The starting design is a nanobody that sits against a largely helical, acidic face of a phage protein, touching it with all three binding loops (CDRs).

Target: MAKLKRNIIQLVEDPKANEIKLQTYLTPHFISFEIVYEAMDLIDDIEDENSTMKPREIADRLMDMVVKIYDNQFAVKDLKERMHAPDGMNALREQVVFITQGQQTEETRNFIQNMK

Starting design: QVQLQESGGGLVQAGGSLRLSCAASGRTSSVVSMGWFRQAPGKEREFVAAISLILGRTKYVDSVKGRFTISRDNSKNTVYLEMNSLKPEDTAVYYCGALLEFGRISEGPENYDYWGQGTQVTVSS

This is the structural model for those sequences.
Amino acid sequence: MAKLKRNIIQLVEDPKANEIKLQTYLTPHFISFEIVYEAMDLIDDIEDENSTMKPREIADRLMDMVVKIYDNQFAVKDLKERMHAPDGMNALREQVVFITQGQQTEETRNFIQNMK
Amino acid sequence: QVQLQESGGGLVQAGGSLRLSCAASGRTSSVVSMGWFRQAPGKEREFVAAISLILGRTKYVDSVKGRFTISRDNSKNTVYLEMNSLKPEDTAVYYCGALLEFGRISEGPENYDYWGQGTQVTVSS
């Protein structure tokens, strides 16, 4: 079988539950290069010396990008409500680094390797 | 956690060249830019150069423009500083820093999240 690189993101299933359970989403089997262009354009906007983006706008734009990377398997509202806030910005950055550079965490590689 | 290890420092005569390396390990997928800073005895740590790891956008302090080149090898999680036409005033401990926050490339050392141990560069006349 073809072994295309995939990434994961984990969202809390029910943030108000006594016992926290995670739901895992995977990137689609195929991601078009158009998604990479969109991610690079976003980063170019963020890094522009004349940028007026505030941290909230950057986070919102990153969330929009992550929803596109995952082919709308969840919405921005899910990221805002079901991602643990102390980890959230790092998680969003890792998705953009994955799509532009192909890098995965060790945890992600292990998860993918252990799938049926 | 990101660990940074600098190498490539040494003693060189004025006009000479050195190439510094900074190898990143650990959770490197979180790093969005890396930079070089330097600290001479009795002085504050000052910005030298930085690079965006995704787009390759670079920034340099004016005093090194045209002489120093920062670059990245994505496959090795390594950033380089090629230093040419070295001057005695370039003498310092050179530190590599990692930045995890998206944004304009930072020249401020207080904004960097992880640091290496430093490598000594000494330029003799």
């Amino acid at each position: 079988m073809a072994k295309l690189k995939r990434n994961i993101i984990q969202l809390v299933e029910d943030p108000k539950a006594n016992e926290i359970k995670l739901q895992t989403y995977l990137t689609p089997h195929f991601i078009s290069f158009e998604i990479v262009y969109e991610a690079m354009d976003l980063i170019d906007d963020i890094e522009d010396e004349n940028s007026t983006m505030k941290p909230r706008e950057i986070a919102d734009r990153l969330m929009d990008m992550v929803v596109k990377i995952y082919d709308n398997q969840f919405a921005v509202k899910d990221l805002k409500e079901r991602m643990h806030a102390p980890d959230g910005m790092n998680a969003l950055r890792e998705q953009v680094v994955f799509i532009t550079q192909g890098q995965q965490t060790e945890e992600t590689r292990n998860f993918i390797q252990n799938m049926k | 956690q990101v660990q940074l290890q600098e190498s490539g420092g040494g003693l060189v005569q004025a006009g000479g060249s050195l190439r510094l390396s900074c190898a990143a390990s650990g959770r490197t997928s979180s790093v969005v830019s890396m930079g070089w800073f330097r600290q001479a005895p009795g002085k504050e740590r000052e910005f030298v150069a930085a690079i965006s790891l995704i787009l390759g956008r670079t920034k340099y302090v004016d005093s090194v423009k045209g002489r120093f080149t920062i670059s990245r090898d994505n496959s090795k999680n390594t950033v380089y500083l090629e230093m040419n036409s070295l001057k005695p005033e370039d003498t310092a401990v050179y530190y590599c820093g990692a930045l995890l926050e998206f944004g304009r490339i930072s020249e401020g050392p207080e904004n960097y999240d992880y640091w290496g141990q430093g490598t000594q560069v000494t330029v003799s006349s």

Residues are numbered sequentially along each chain, not by an antibody scheme. CDR1 meets the target's Asn90 and Glu94, CDR2 lies along its helix from Met40 to Glu47, and CDR3 sets Phe102 among its Ile43, Ile46, Leu62, Arg93 and Val96. All structures and changes in binding here are computed, not measured.

What happens with S30Q and L55F? In CDR1, Ser30 hydrogen-bonds to the target's Asn90 and Glu94, while Leu55 in CDR2 rests against its Met40, Ile43 and Asp44. Predicted affinity falls sharply, and the variant cannot be placed reliably. An aromatic ring may be too bulky for the leucine's site, though either substitution could be responsible.

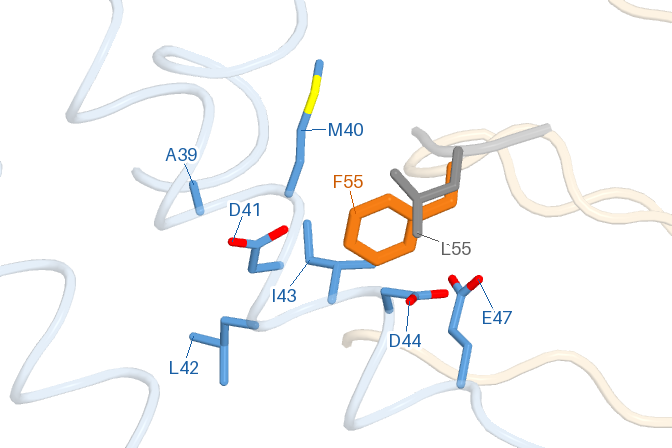
L55F, laid onto the earlier pose near target Met40, Ile43 and Asp44, with the old side chain gray, the new one orange and target residues blue. Here and below, any dashes link polar atoms that lie close in one sampled model; the description keeps to bonds found in a majority of the models.

How do S29L, L53R and R104P fare? Ser29 grazes the target around Glu94, Leu53 brushes its Gln101, and Arg104 lies against its Asp48 and Glu49, hydrogen-bonding to the latter's backbone. The variant ranks worse. Its position on the target is uncertain, so the contacts offer no explanation.

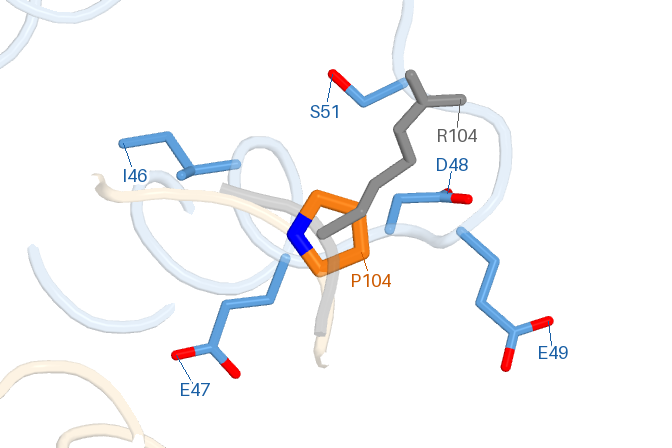
R104P beside target Glu47, Asp48 and Glu49.

What if L53R and R104P come with R57K instead? Arg57 in CDR2 forms salt bridges with the target's Asp44 and Glu47. This combination comes out ahead in the prediction, and all three substitutions are carried forward. Arg53 hydrogen-bonds to target Gln103, Lys57 keeps the Asp44 bridge, and Pro104 nestles against target residues Glu47 to Glu49. The binder's Thr28 and Ser29 also gain hydrogen bonds, to target Gln103 and Glu94 respectively. The contrast with the previous round suggests that keeping Ser29, introducing Lys57, or both make the difference.

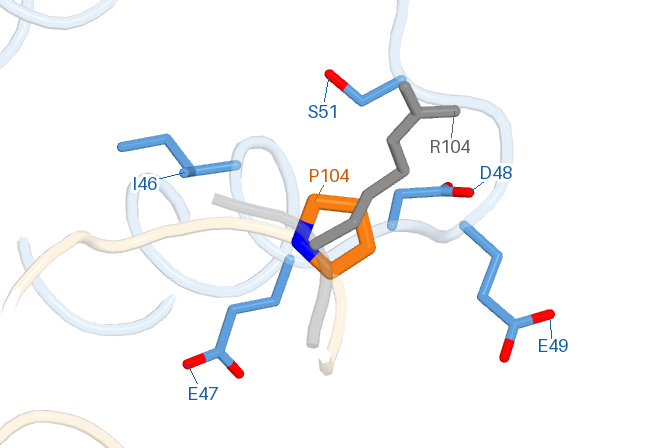
R104P with target residues Ile46 to Glu49.

What do I54Q, L100E and E101V do? Ile54 contacts the target's Ile43, Thr100 and Gln101. In CDR3, Leu100 hydrogen-bonds through its backbone to target Arg93, which Glu101 only skims. The set is predicted to be strongly deleterious, and no dependable pose emerges. A polar amide may be a poor replacement for isoleucine on this partly hydrophobic patch.

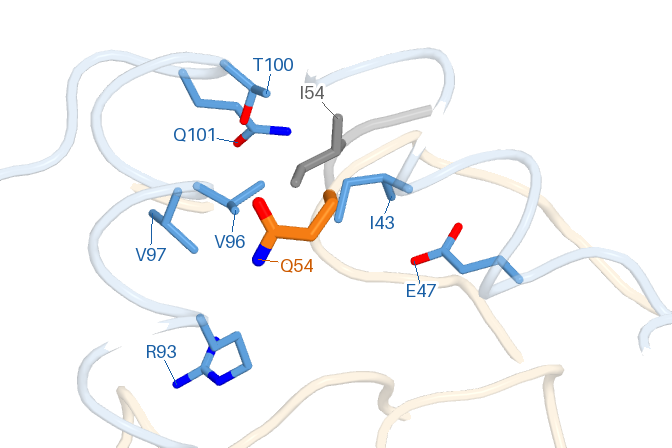
I54Q among target Ile43, Val97, Thr100 and Gln101.

Where do R27Y and S52E lead? Arg27 in CDR1 pairs with the target's Glu94 and Glu107, and Ser52 in CDR2 hydrogen-bonds to its Glu47. The design ranks far worse. Tyr27 hydrogen-bonds to Glu94 but cannot replace the salt bridges, and Glu52 puts a negative charge beside Glu47. The binder's Thr28 and Ser29 lose contacts too. Lost attraction and added repulsion probably both contribute.

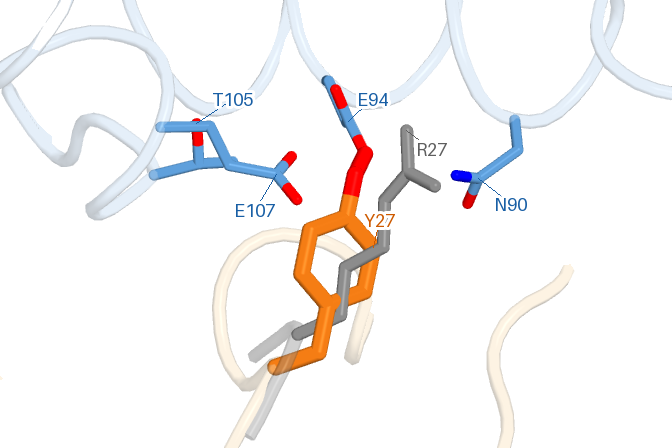
R27Y near target Glu94 and Glu107.

What follows from L55N and F102A? Leu55 covers the target's Met40 and Ile43, and Phe102 now contacts its Ile43, Leu62, Arg93 and Val96. The variant comes out far behind in the prediction, without a trustworthy placement. Both substitutions remove nonpolar surface, which likely undermines the hydrophobic center of the interface.

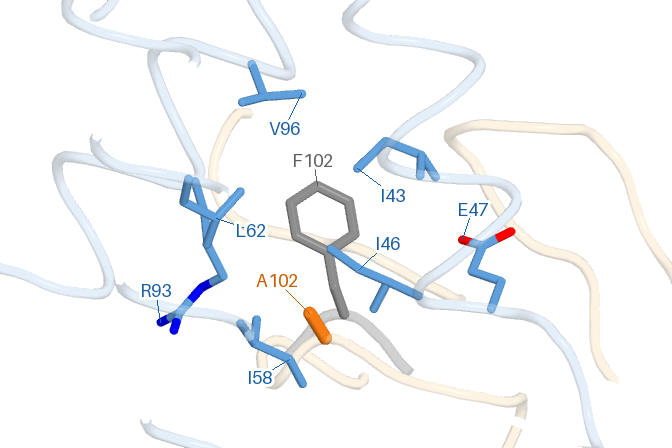
F102A, laid onto the earlier pose, among target Ile43, Leu62, Arg93 and Val96.

What is the effect of S30A, E101P and P104N? Ser30 bonds to the target's Asn90 and Glu94, Glu101 skims its Arg93, and Pro104 lies along its Glu47 to Glu49. Predicted affinity falls steeply, and the binding geometry is unresolved. Alanine lacks the serine hydroxyl, and moving a proline may reshape CDR3, but these effects cannot be separated.

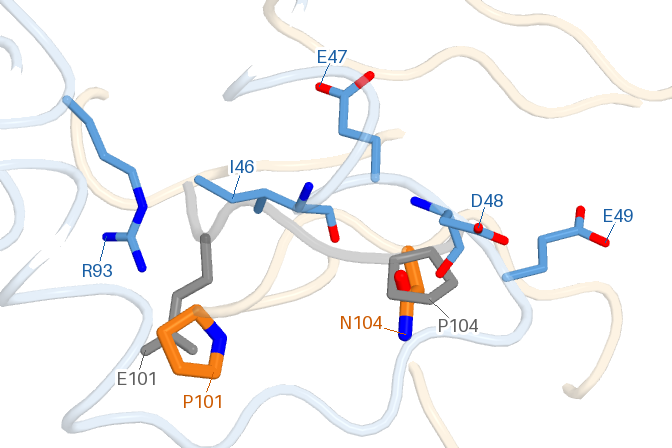
P104N and E101P near target Glu47, Asp48, Glu49 and Arg93.

How does the design respond to T28I and R53G? Both Thr28 in CDR1 and Arg53 in CDR2 hydrogen-bond to the target's Gln103. The pair is predicted to be deleterious. Ile28 finds no lasting contact, and Gly53 bonds through its backbone to target Gln101 instead. Some contacts appear elsewhere, but Ser30 loses its bond to target Glu94 and Phe102 leaves target Val96. Releasing Gln103 may let the binder shift.

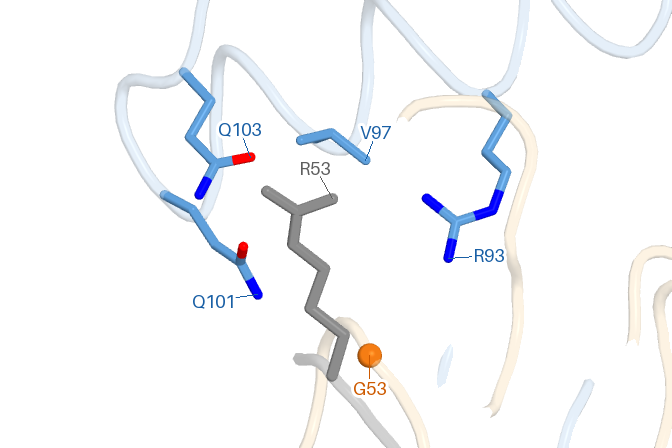
R53G near target Val97, Gln101 and Gln103.

What about L100N with P104R? Leu100 holds the target's Arg93 through its backbone, and position 104, beside target Glu47 to Glu49, returns to its original arginine. The variant ranks much worse and has no reliable pose. Although arginine seems suited to acidic neighbors, CDR3 may depend on proline's rigidity or on a hydrophobic residue at 100.

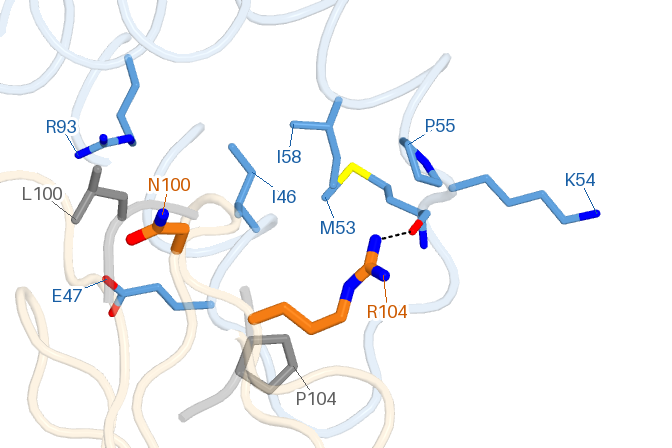
P104R and L100N with target Ile46, Glu47 and Arg93.

How do S52N and G103R compare with the best design so far? Ser52 bonds to the target's Glu47, and Gly103 in CDR3 lightly touches its Ile46 and Glu47. They come out behind in the prediction. Asn52 keeps the bond, while Arg103 merely brushes Glu47 without forming a salt bridge. Framework residues Asn74 and Asn77 reach target Gln103, but Arg53 lets go of it and Lys59 loses its bridge to target Glu49. The larger side chains may nudge the binder out of position.

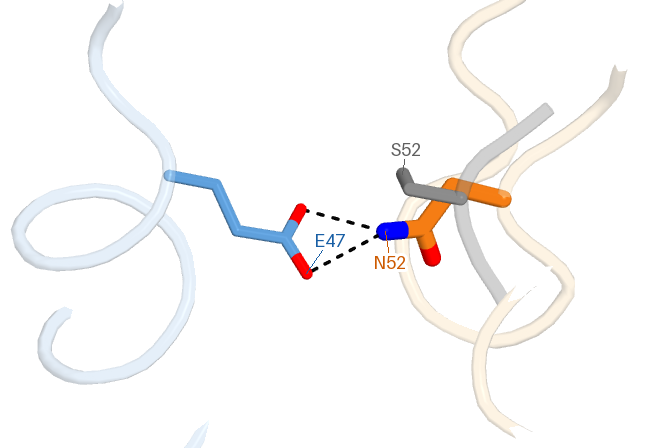
S52N beside target Glu47.

What comes of R27F and S30D? These CDR1 positions both hold the target's Glu94, Arg27 by charge and Ser30 by a hydrogen bond. Predicted affinity falls. Phe27 has no consistent partner, Asp30 only grazes target Arg93, and the binder's Thr28 and Ser29 lose their hydrogen bonds. Removing a positive charge and adding a negative one probably pushes the loop away from this acidic patch.

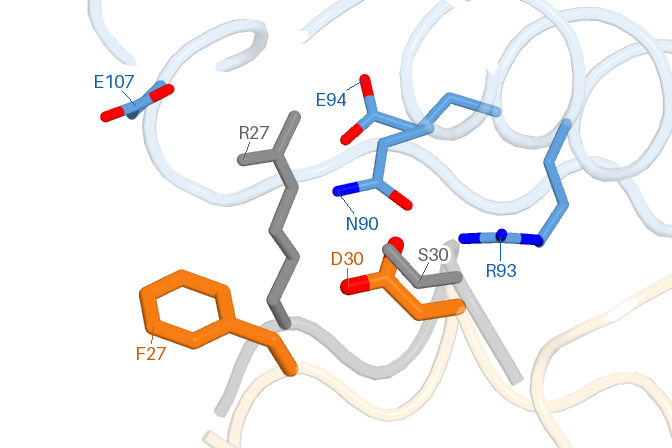
S30D and R27F near target Asn90, Arg93, Glu94 and Glu107.

What do S29D, G103D and P104A bring? Ser29 hydrogen-bonds to the target's Glu94, while Gly103 and Pro104 sit by its Glu47. The trio is predicted to be highly deleterious, leaving the pose in doubt. Each new aspartate would face a glutamate, so repulsion is a likely cause, perhaps compounded by losing the proline.

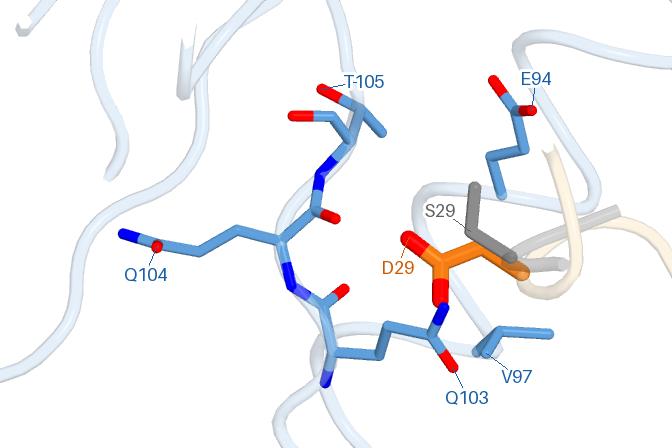
S29D, laid onto the earlier pose, near target Glu94, Val97 and Gln103.

How do S30R and S52T work out? Ser30 bonds to the target's Asn90 and Glu94, and Ser52 to its Glu47. Predicted affinity rises, and both substitutions join the best design so far. Arg30 forms salt bridges with target Asp87 and Glu94 and leans against Asn90. Thr52 keeps the Glu47 bond and adds close contact, while Lys57 gains a bond to the backbone of target Asp44. Complementary charge and threonine's extra methyl group could each help.

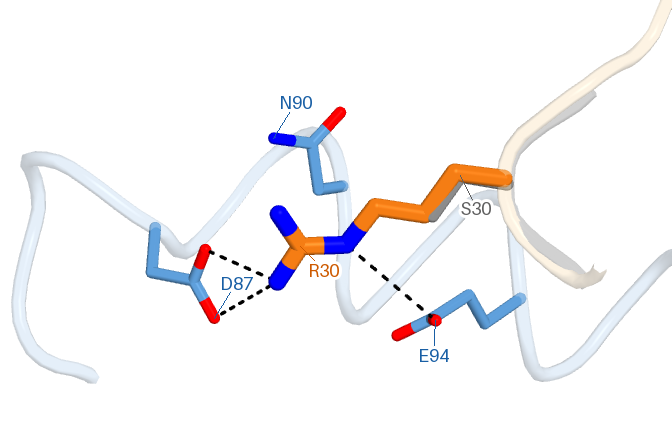
S30R with target Asp87, Asn90 and Glu94.

What changes with L99R and L100F? In CDR3, Leu99 has no regular contact with the target, and Leu100 makes its backbone bond to target Arg93. The pair is predicted to be beneficial and is kept. Arg99 still has no steady partner, Phe100 makes the same backbone bond, and Arg30 loses its salt bridges. The contacts do not explain the gain, which might reflect loop shape or overall charge.

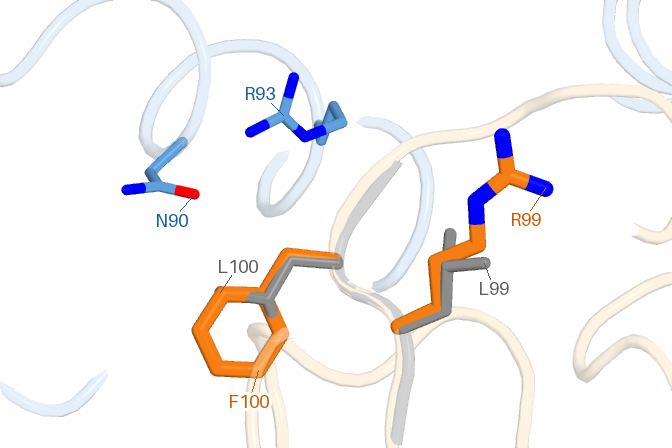
L100F and L99R near target Asn90 and Arg93.

What results from R27Y, L55V and G103D? Arg27 now bridges to the target's Glu94, Glu106 and Glu107, Leu55 rests on its Met40, Ile43 and Asp44, and Gly103 skims its Ile46 and Glu47. The variant ranks far worse, with no settled placement. The lost positive charge, valine's shorter reach and an aspartate near Glu47 are all plausible causes.

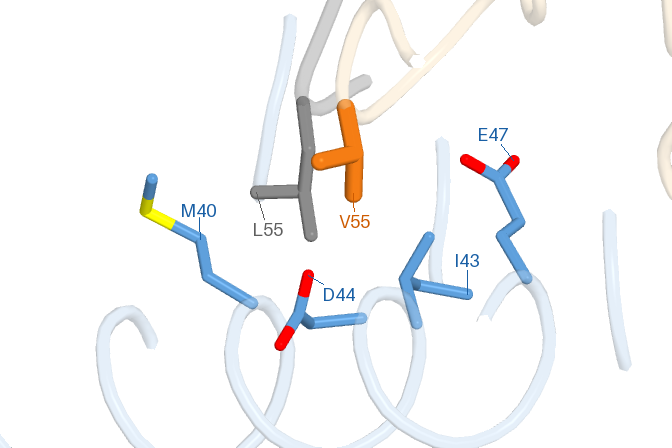
L55V beside target Met40, Ile43 and Asp44.

How does CDR2 take T52I, R53T and K59F? Thr52 bonds to the target's Glu47, Arg53 lies against its Val97 and bonds to its Gln103, and Lys59 no longer has a steady contact. Predicted affinity falls a long way, and the pose is unreliable. Isoleucine cannot donate the side-chain bond to Glu47, and threonine is probably too short to reach Gln103.

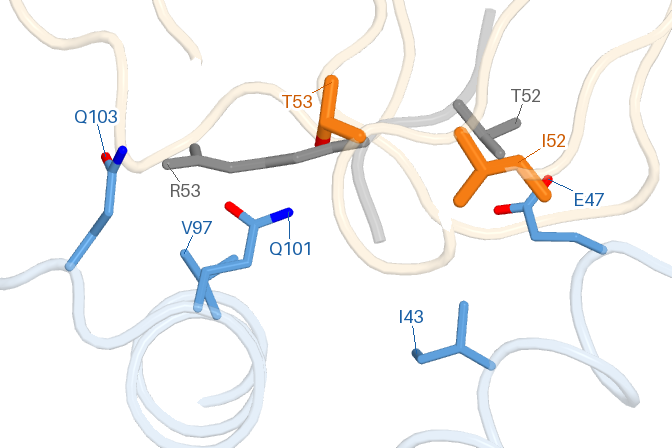
R53T and T52I near target Glu47, Val97 and Gln103.

What happens under R27K, T28N and R53S? Arg27 engages the target's Glu94, Glu106 and Glu107, while Thr28 and Arg53 hold its Gln103. The design comes out well behind in the prediction. Neither Lys27 nor Asn28 keeps a stable contact, and Ser53 only brushes target Gln101. Charge alone may not suffice at 27, where arginine's broad guanidinium group can engage several partners, though the accompanying substitutions cloud that reading.

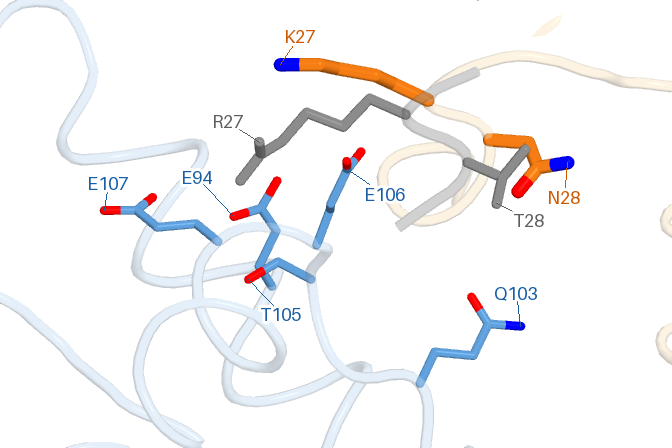
R27K and T28N near target Glu94, Gln103, Glu106 and Glu107.

The best design overall carries S30R, S52T, L53R, R57K, L99R, L100F and R104P. It ranks far better than the start, and its interface is predicted with confidence.

Final design: QVQLQESGGGLVQAGGSLRLSCAASGRTSRVVSMGWFRQAPGKEREFVAAITRILGKTKYVDSVKGRFTISRDNSKNTVYLEMNSLKPEDTAVYYCGARFEFGPISEGPENYDYWGQGTQVTVSS

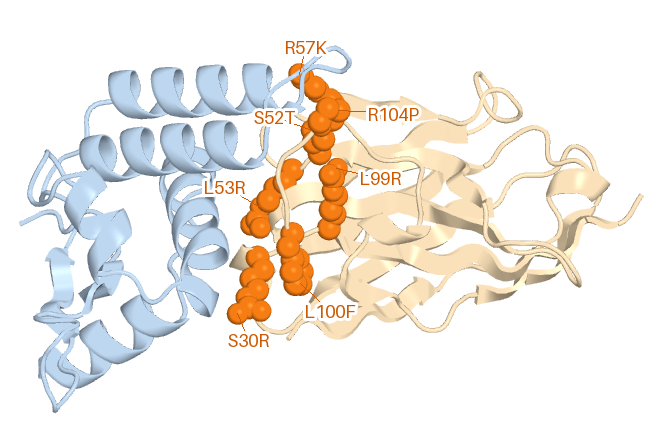
The final complex, with the target pale blue, the binder pale orange and side chains that differ from the start as orange spheres.

Against this target, the predictions favor a hydrophobic center surrounded by positive charges and hydrogen-bonding groups, although no substitution is tested alone. The binder's Ile54, Leu55 and Phe102 form that center around target Ile43. Arg27 serves the target's Glu94, Glu106 and Glu107, and Lys57 its Asp44. Small hydroxyl side chains suit binder positions 28, 29 and 52, facing target Gln103, Glu94 and Glu47 respectively, and Arg53 reaches Gln103 as well. Arg30 fits against target Asn90 and Glu94, Pro104 follows target Glu47 to Glu49, and the backbone at binder position 100 holds target Arg93.

The predictions disfavor acidic side chains near the target's Glu47 or Glu94, smaller or polar residues in the hydrophobic center, replacing Arg27 and giving up the bonds to target Gln103.